# Reshaping a minibinder against acylphosphatase

A tryptophan ends the target's chain, beside a site rich in arginines and aromatic rings. The target is an acylphosphatase from a candidate division NC10 bacterium, and its partner is a 77-residue minibinder.

Target sequence: MGDPKSKPDDLVSLEVRVFGRVQGVGFRYFAHDAARRLRLVGYVANVPDGSVRAYAEGPREALMEFLRQMEHGPAGAHVREARSHWGPATGQYTYFGIERAGW

Starting binder: SPPDPAEVEAFVRETLAEARRQGGLESLPEREYHHRLVETAAGLKERKGLGLSPAFMDSAVDLSEPITRARFEALAQ

A model of the two together, with the target as the first chain:
Amino acid sequence: MGDPKSKPDDLVSLEVRVFGRVQGVGFRYFAHDAARRLRLVGYVANVPDGSVRAYAEGPREALMEFLRQMEHGPAGAHVREARSHWGPATGQYTYFGIERAGW
Amino acid sequence: SPPDPAEVEAFVRETLAEARRQGGLESLPEREYHHRLVETAAGLKERKGLGLSPAFMDSAVDLSEPITRARFEALAQ
């Protein structure tokens, strides 16, 4: 089960939590569409406190672009604050999904 | 302005029909079933050349989620 030779720093994770007017404005599909174009895997979900959480795995440069897009959001959104955390990729995702609370 | 609910419902119905034509939908676990609908909706948007807004597509996702859940809750009976 060894990983084929790959660059260790190319596969990382990013968790982003955005706050503001971010639910009901298409943010989840915006994140899904961005992740699909960037070939990222992971998920995005509405959080009950009104925020949106996205988690993505992939190359660092793609995740940096994903973060930039999450910081702006779709045209109808107003992102007051974005919090981000970087970490190692788990390798446990095969697609980028839109999750519901409690999945 | 908010997307028209009737248009969103029609789009979700079309999405489900397309996913069924692709086959293999009914055998998927709940999470994969929902993911297939989301991906099928994205593909329909691209194929039709529709300028559907992110808000419209997000509303389509919102409508497809309870449909998915209701199906699998019924199967658990």

Every structure and outcome here comes from computation, with nothing measured at the bench. Each design makes changes to the baseline, the best binder so far.

## Design 1: Pro54 to Tyr, Ser59 to Ala

In binder helix 3, Pro54 rests against target Gly26 and Pro74, while Ser59 has no steady partner. What do these changes do?

Prediction: The pair is predicted to improve binding and becomes the baseline. Tyr54 keeps those neighbours, adds target Tyr29 and Phe30, and hydrogen-bonds to Asp33. Its ring and hydroxyl probably explain the gain, though Ala59, still without contacts, may contribute.

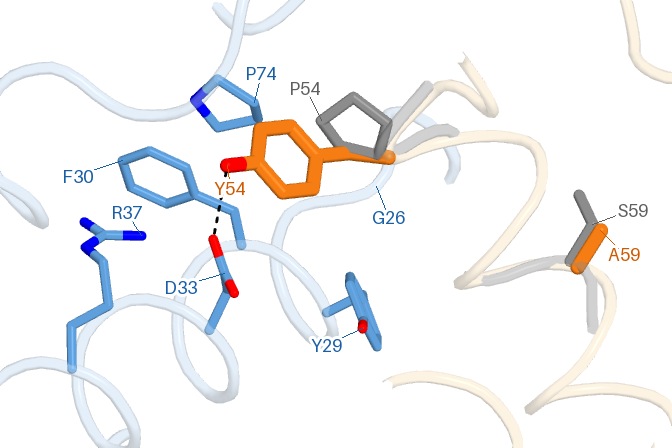
Pro54 to Tyr and Ser59 to Ala near target Tyr29, Phe30 and Asp33, with old side chains gray, new ones orange and target residues blue. Here and below, any dashes link polar atoms that lie close in one sampled model; the discussion ignores those that don't recur across predictions.

## Design 2: Lys45 to Arg, Glu65 to Leu

Lys45, in helix 2, has no lasting contact; Glu65, in helix 3, forms a salt bridge with target Arg28. How does this exchange fare?

Prediction: It is predicted to impair binding greatly. No reliable pose emerges. Leucine cannot form that bridge, but neither change is tested alone.

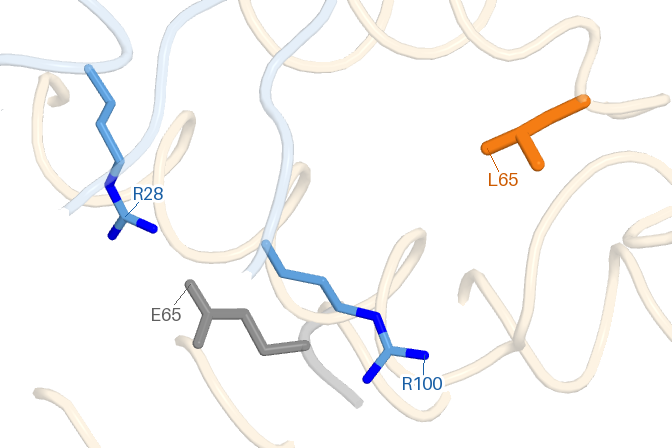
Glu65 to Leu overlaid on the earlier pose, with target Arg28 and Arg100.

## Design 3: Leu52 to Pro, Ala55 to Leu, Glu65 to Leu

Loop residue Leu52 is free of the target, Ala55 grazes target Val25 and Gly26, and Glu65 pairs with Arg28. What follows?

Prediction: The trio is predicted to impair binding severely, leaving the pose uncertain. Leu55 might crowd the target loop.

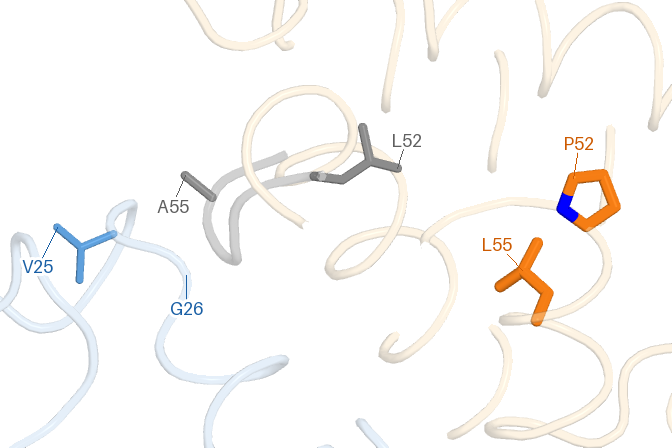
Ala55 to Leu and Leu52 to Pro overlaid on the earlier pose, with target Val25 and Gly26.

## Design 4: Glu46 to Asp, Glu65 to Leu

Glu46, in helix 2, bridges to target Arg36 near the like-charged Asp33; Glu65 bridges to Arg28. What if both change?

Prediction: Again the changes are predicted to impair binding sharply, with no dependable pose. Disturbing both bridges together may be too costly.

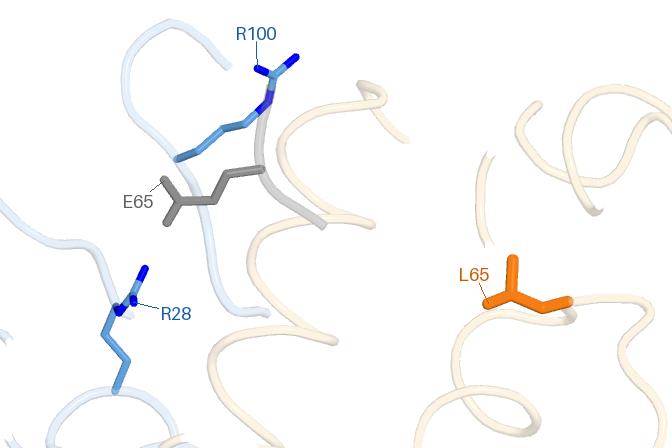
Glu65 to Leu overlaid on the earlier pose, beside target Arg28 and Arg100.

## Design 5: Lys45 to Arg, Leu52 to Pro, Ser64 to Leu

None of the outgoing residues steadily touches the target. Do they matter?

Prediction: This combination is predicted to improve binding greatly and is carried forward. Arg45 lies against target Tyr29, and binder Asp58 gains hydrogen bonds to the backbone of Gly26 and Tyr29, although binder His34 loses its bond to Ile98. Arginine's flat end suits an aromatic ring, while Pro52 and Leu64 may help shape the binder. Evidently Arg45 and Pro52, present in earlier setbacks, are tolerated here.

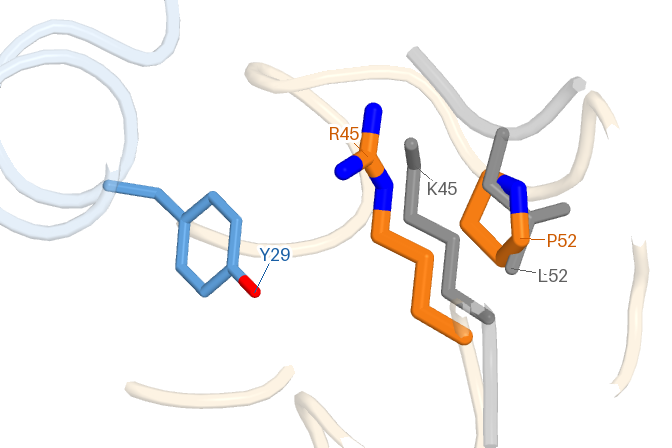
Lys45 to Arg and Leu52 to Pro, with target Tyr29.

## Design 6: Glu32 to Val, Glu46 to Trp, Val61 to Thr

Glu32 brushes target Tyr95, Glu46 pairs with Arg36, and Val61 sits against Ile98. What happens when they change together?

Prediction: They are predicted to impair binding markedly. Val32 and Thr61 keep their neighbours, but Trp46 finds no partner. The lost salt bridge and a polar hydroxyl beside the target's oily Ile98 are plausible causes.

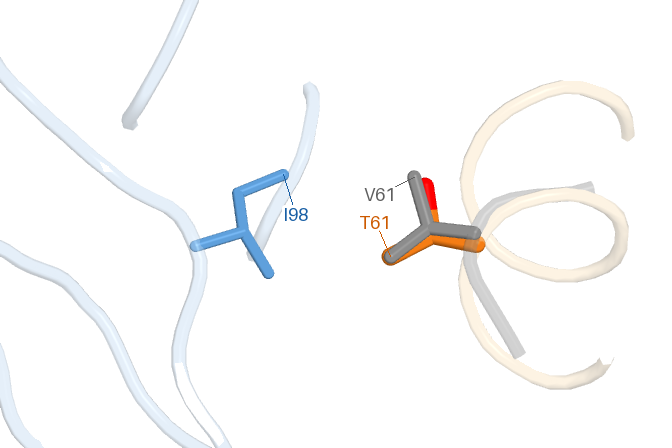
Val61 to Thr, with target Ile98.

## Design 7: Glu30 to Pro, Ala42 to Val, Glu46 to Asp

Along helix 2, Glu30 meets target Arg100 and Trp103, Ala42 touches Tyr29, and Glu46 bridges to Arg36. How does the helix respond?

Prediction: The set is predicted to impair binding heavily. Val42 and Asp46 retain their contacts, but Pro30 loses Arg100 and only skims Trp103. Binder Arg31 and His34 also lose contacts with that tryptophan, suggesting that proline disturbs the helix.

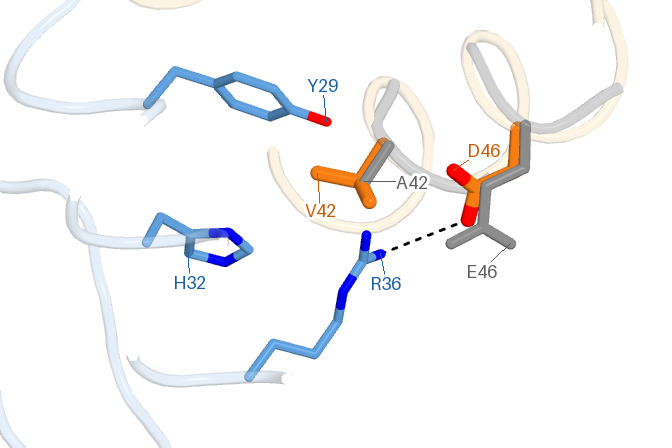
Ala42 to Val and Glu46 to Asp, with target Tyr29, His32 and Arg36.

## Design 8: Thr15 to Val, Glu65 to Leu

Thr15, in helix 1, has no steady target contact; Glu65 bridges to target Arg28 and leans on Arg100. What is the effect on this baseline?

Prediction: These changes are predicted to improve binding, giving a new baseline. Leu65 nestles against target Arg100 and Trp103, and binder His34 regains its bond to the Ile98 backbone. Nonpolar packing may repay the lost bridge. Since Leu65 also appears in Designs 2 to 4, its value seems to depend on context, perhaps Val15 or the changes from Design 5.

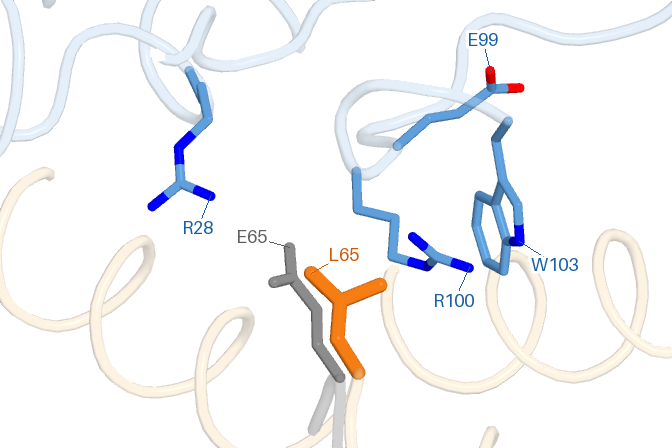
Glu65 to Leu, with target Arg28, Arg100 and Trp103.

## Design 9: Arg31 to Gln, Glu46 to Arg, Asp62 to Thr

Arg31 lies against target Trp103 and hydrogen-bonds to its backbone; Glu46 and Asp62 pair with target Arg36 and Arg28. What does altering these charges do?

Prediction: It is predicted to impair binding substantially. Gln31 hydrogen-bonds to target Glu99 and Thr62 to Arg28, but both salt bridges vanish. Arg46 probably repels the target's Arg36.

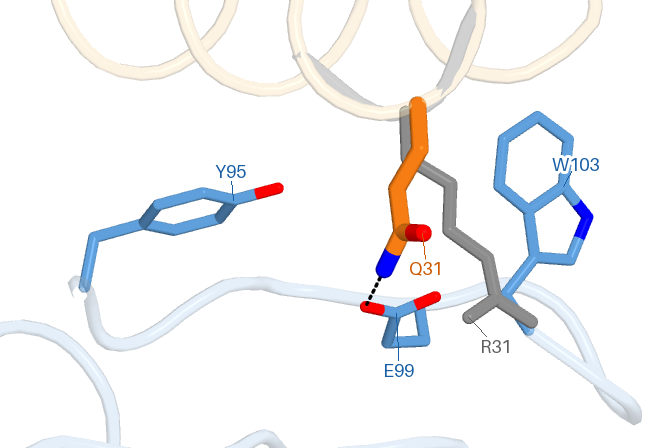
Arg31 to Gln, with target Tyr95, Glu99 and Trp103.

## Design 10: Glu46 to Trp, Asp62 to Glu

Both outgoing acids pair with target arginines, Glu46 with Arg36 and Asp62 with Arg28. How do larger residues fare?

Prediction: They are predicted to impair binding considerably. Glu62 preserves its bridge, while Trp46 again has no steady contact, making the missing acid the likelier cause.

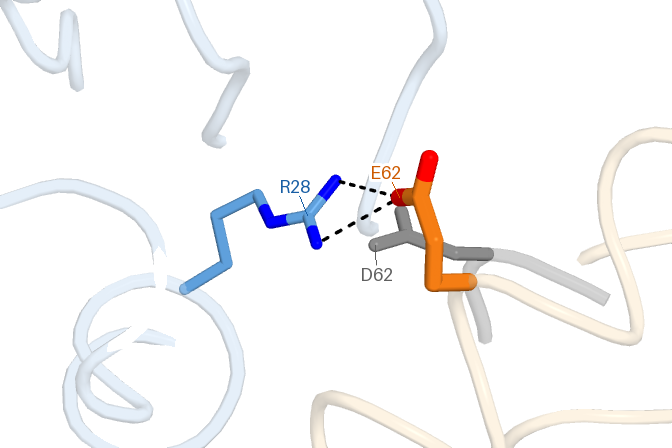
Asp62 to Glu, with target Arg28.

## Design 11: Glu30 to Asp, Arg45 to Thr

Glu30 rests on target Trp103, and Arg45 on Tyr29. What does shortening them do?

Prediction: Shortening is predicted to impair binding greatly. Neither replacement holds a contact, and binder His34 and Ala42 slip off the same rings. Reach appears to matter.

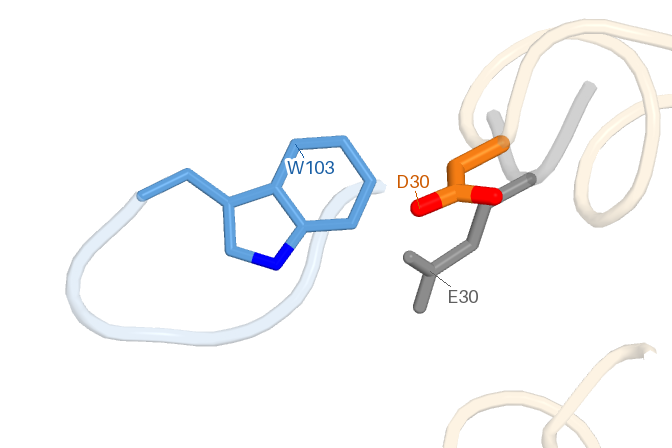
Glu30 to Asp, with target Trp103.

## Design 12: Val38 to Phe, Glu39 to Ser

In helix 2, Val38 touches target His32, while Glu39 hydrogen-bonds to it and bridges to Arg36. What comes of changing both?

Prediction: The pair is predicted to impair binding sharply. Phe38 contacts target Ile98 instead, and Ser39 engages nothing steadily. Contacts with Trp103 also disappear, so the bulky ring may displace the helix.

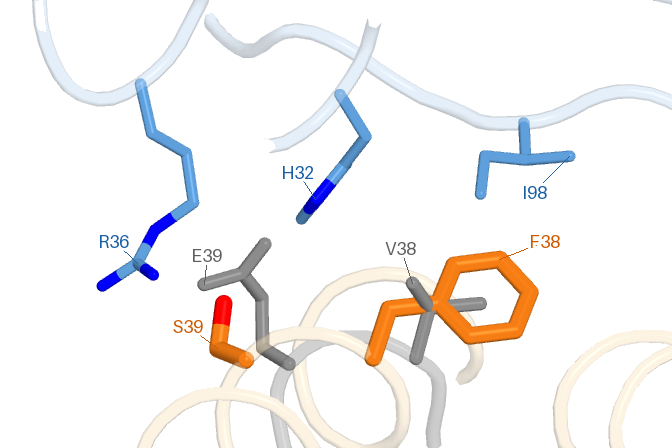
Val38 to Phe and Glu39 to Ser, with target His32, Arg36 and Ile98.

## Design 13: Glu32 to Ala, Val38 to Leu, Asp58 to Pro

Glu32 grazes target Tyr95, and Val38 meets His32. Asp58, in helix 3, hydrogen-bonds to the target backbone from Gly26 to Tyr29 and pairs with Arg28. What results?

Prediction: The changes are predicted to impair binding severely, and no trustworthy pose remains. Proline cannot reproduce the aspartate's bonds and may bend the helix, though the other changes could contribute.

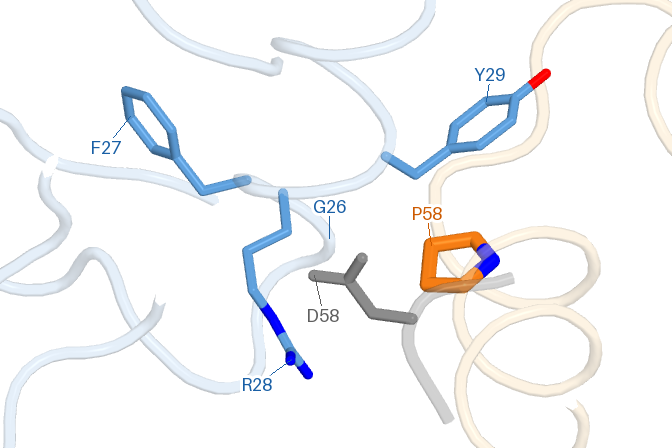
Asp58 to Pro, with target Gly26, Phe27, Arg28 and Tyr29.

## Design 14: Glu39 to Asp, Leu65 to Val

Glu39 engages target His32 and Arg36; Leu65 touches Arg100 and Trp103. Does one carbon fewer in each matter?

Prediction: Trimming is predicted to impair binding. Asp39 keeps target Arg36 but loses His32, and Val65 keeps Arg100 but loses Trp103. Both seem too short.

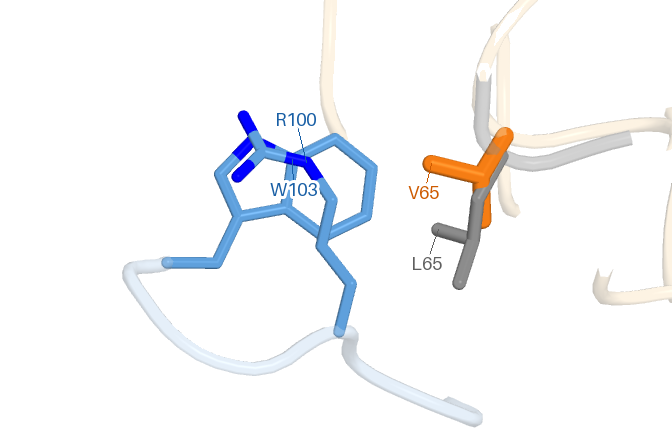
Leu65 to Val, with target Arg100 and Trp103.

## Design 15: Asp58 to Ser, Arg69 to His

Asp58 holds the target backbone and Arg28, while Arg69, further along helix 3, sits near the like-charged target Arg100. What is the net effect?

Prediction: Together they are predicted to impair binding. Ser58 keeps only the bond to the target's Tyr29 backbone, and His69 skims Arg100. Any relief from repulsion apparently cannot offset losing the carboxylate.

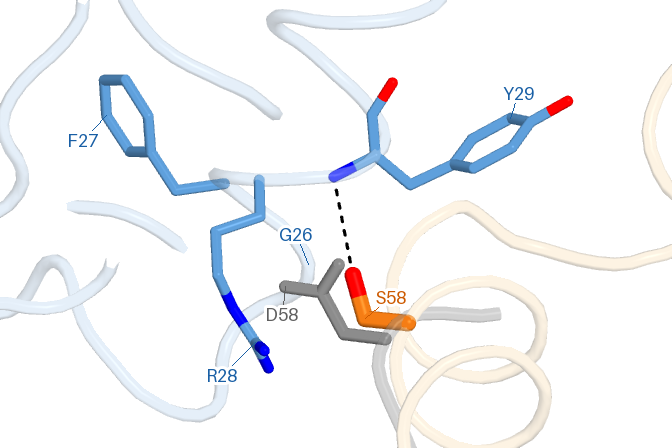
Asp58 to Ser, with target Gly26, Phe27, Arg28 and Tyr29.

## Design 16: Arg31 to Trp, Val38 to Ala

Arg31 holds target Trp103, and Val38 rests on His32. How does redistributing bulk play out?

Prediction: It is predicted to impair binding markedly. Trp31 lies against target Tyr95, Ala38 loses contact, and binder Glu30 and His34 release Trp103. The new packing probably cannot replace the old.

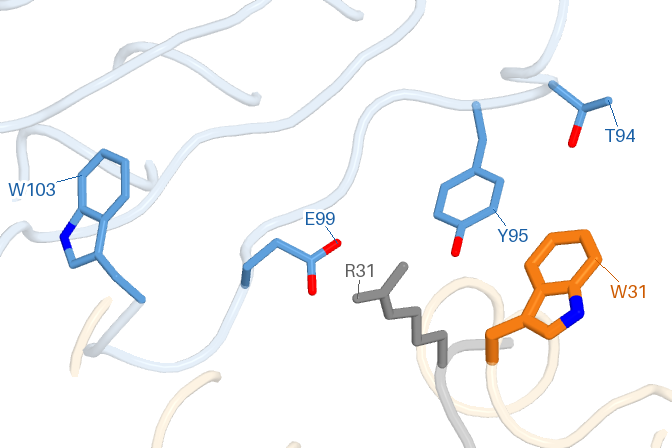
Arg31 to Trp, with target Tyr95, Glu99 and Trp103.

## The final binder and what the target wants

Design 8 is the best overall, with a confidently modelled interface and predicted binding far better than the start. It carries Val15, Arg45, Pro52, Tyr54, Ala59, Leu64 and Leu65.

Final sequence: SPPDPAEVEAFVREVLAEARRQGGLESLPEREYHHRLVETAAGLRERKGLGPSYAFMDAAVDLLLPITRARFEALAQ

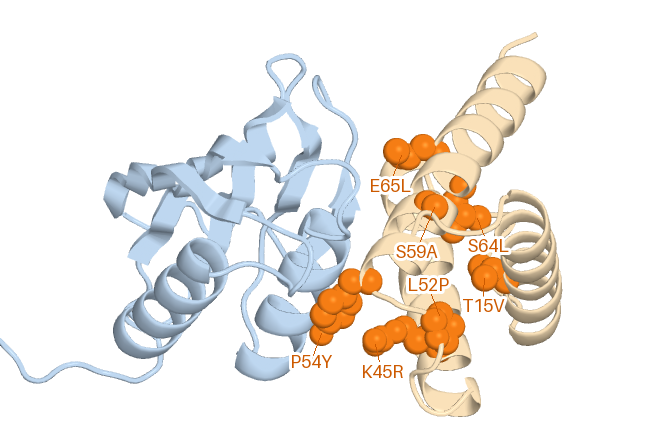
The final complex, with the target pale blue, the binder pale orange and side chains that differ from the start as orange spheres.

Although no change is tested alone, the predictions favor acids facing the target's arginines: binder Asp58 and Asp62 at Arg28, and Glu39 and Glu46 at Arg36. Asp58 also secures the target backbone, and Glu39 reaches His32.

They also favor side chains that reach the target's rings: binder Arg45 and Tyr54 at Tyr29, and Glu30, Arg31, His34 and Leu65 around Trp103, with Leu65 favored only alongside the other retained changes. Modest nonpolar residues suit binder positions 38, 42 and 61, against target His32, Tyr29 and Ile98.

The predictions argue against removing the acids at binder positions 39, 46 and 58, shortening the long contacts, resizing Val38, or placing proline in the contacting helices.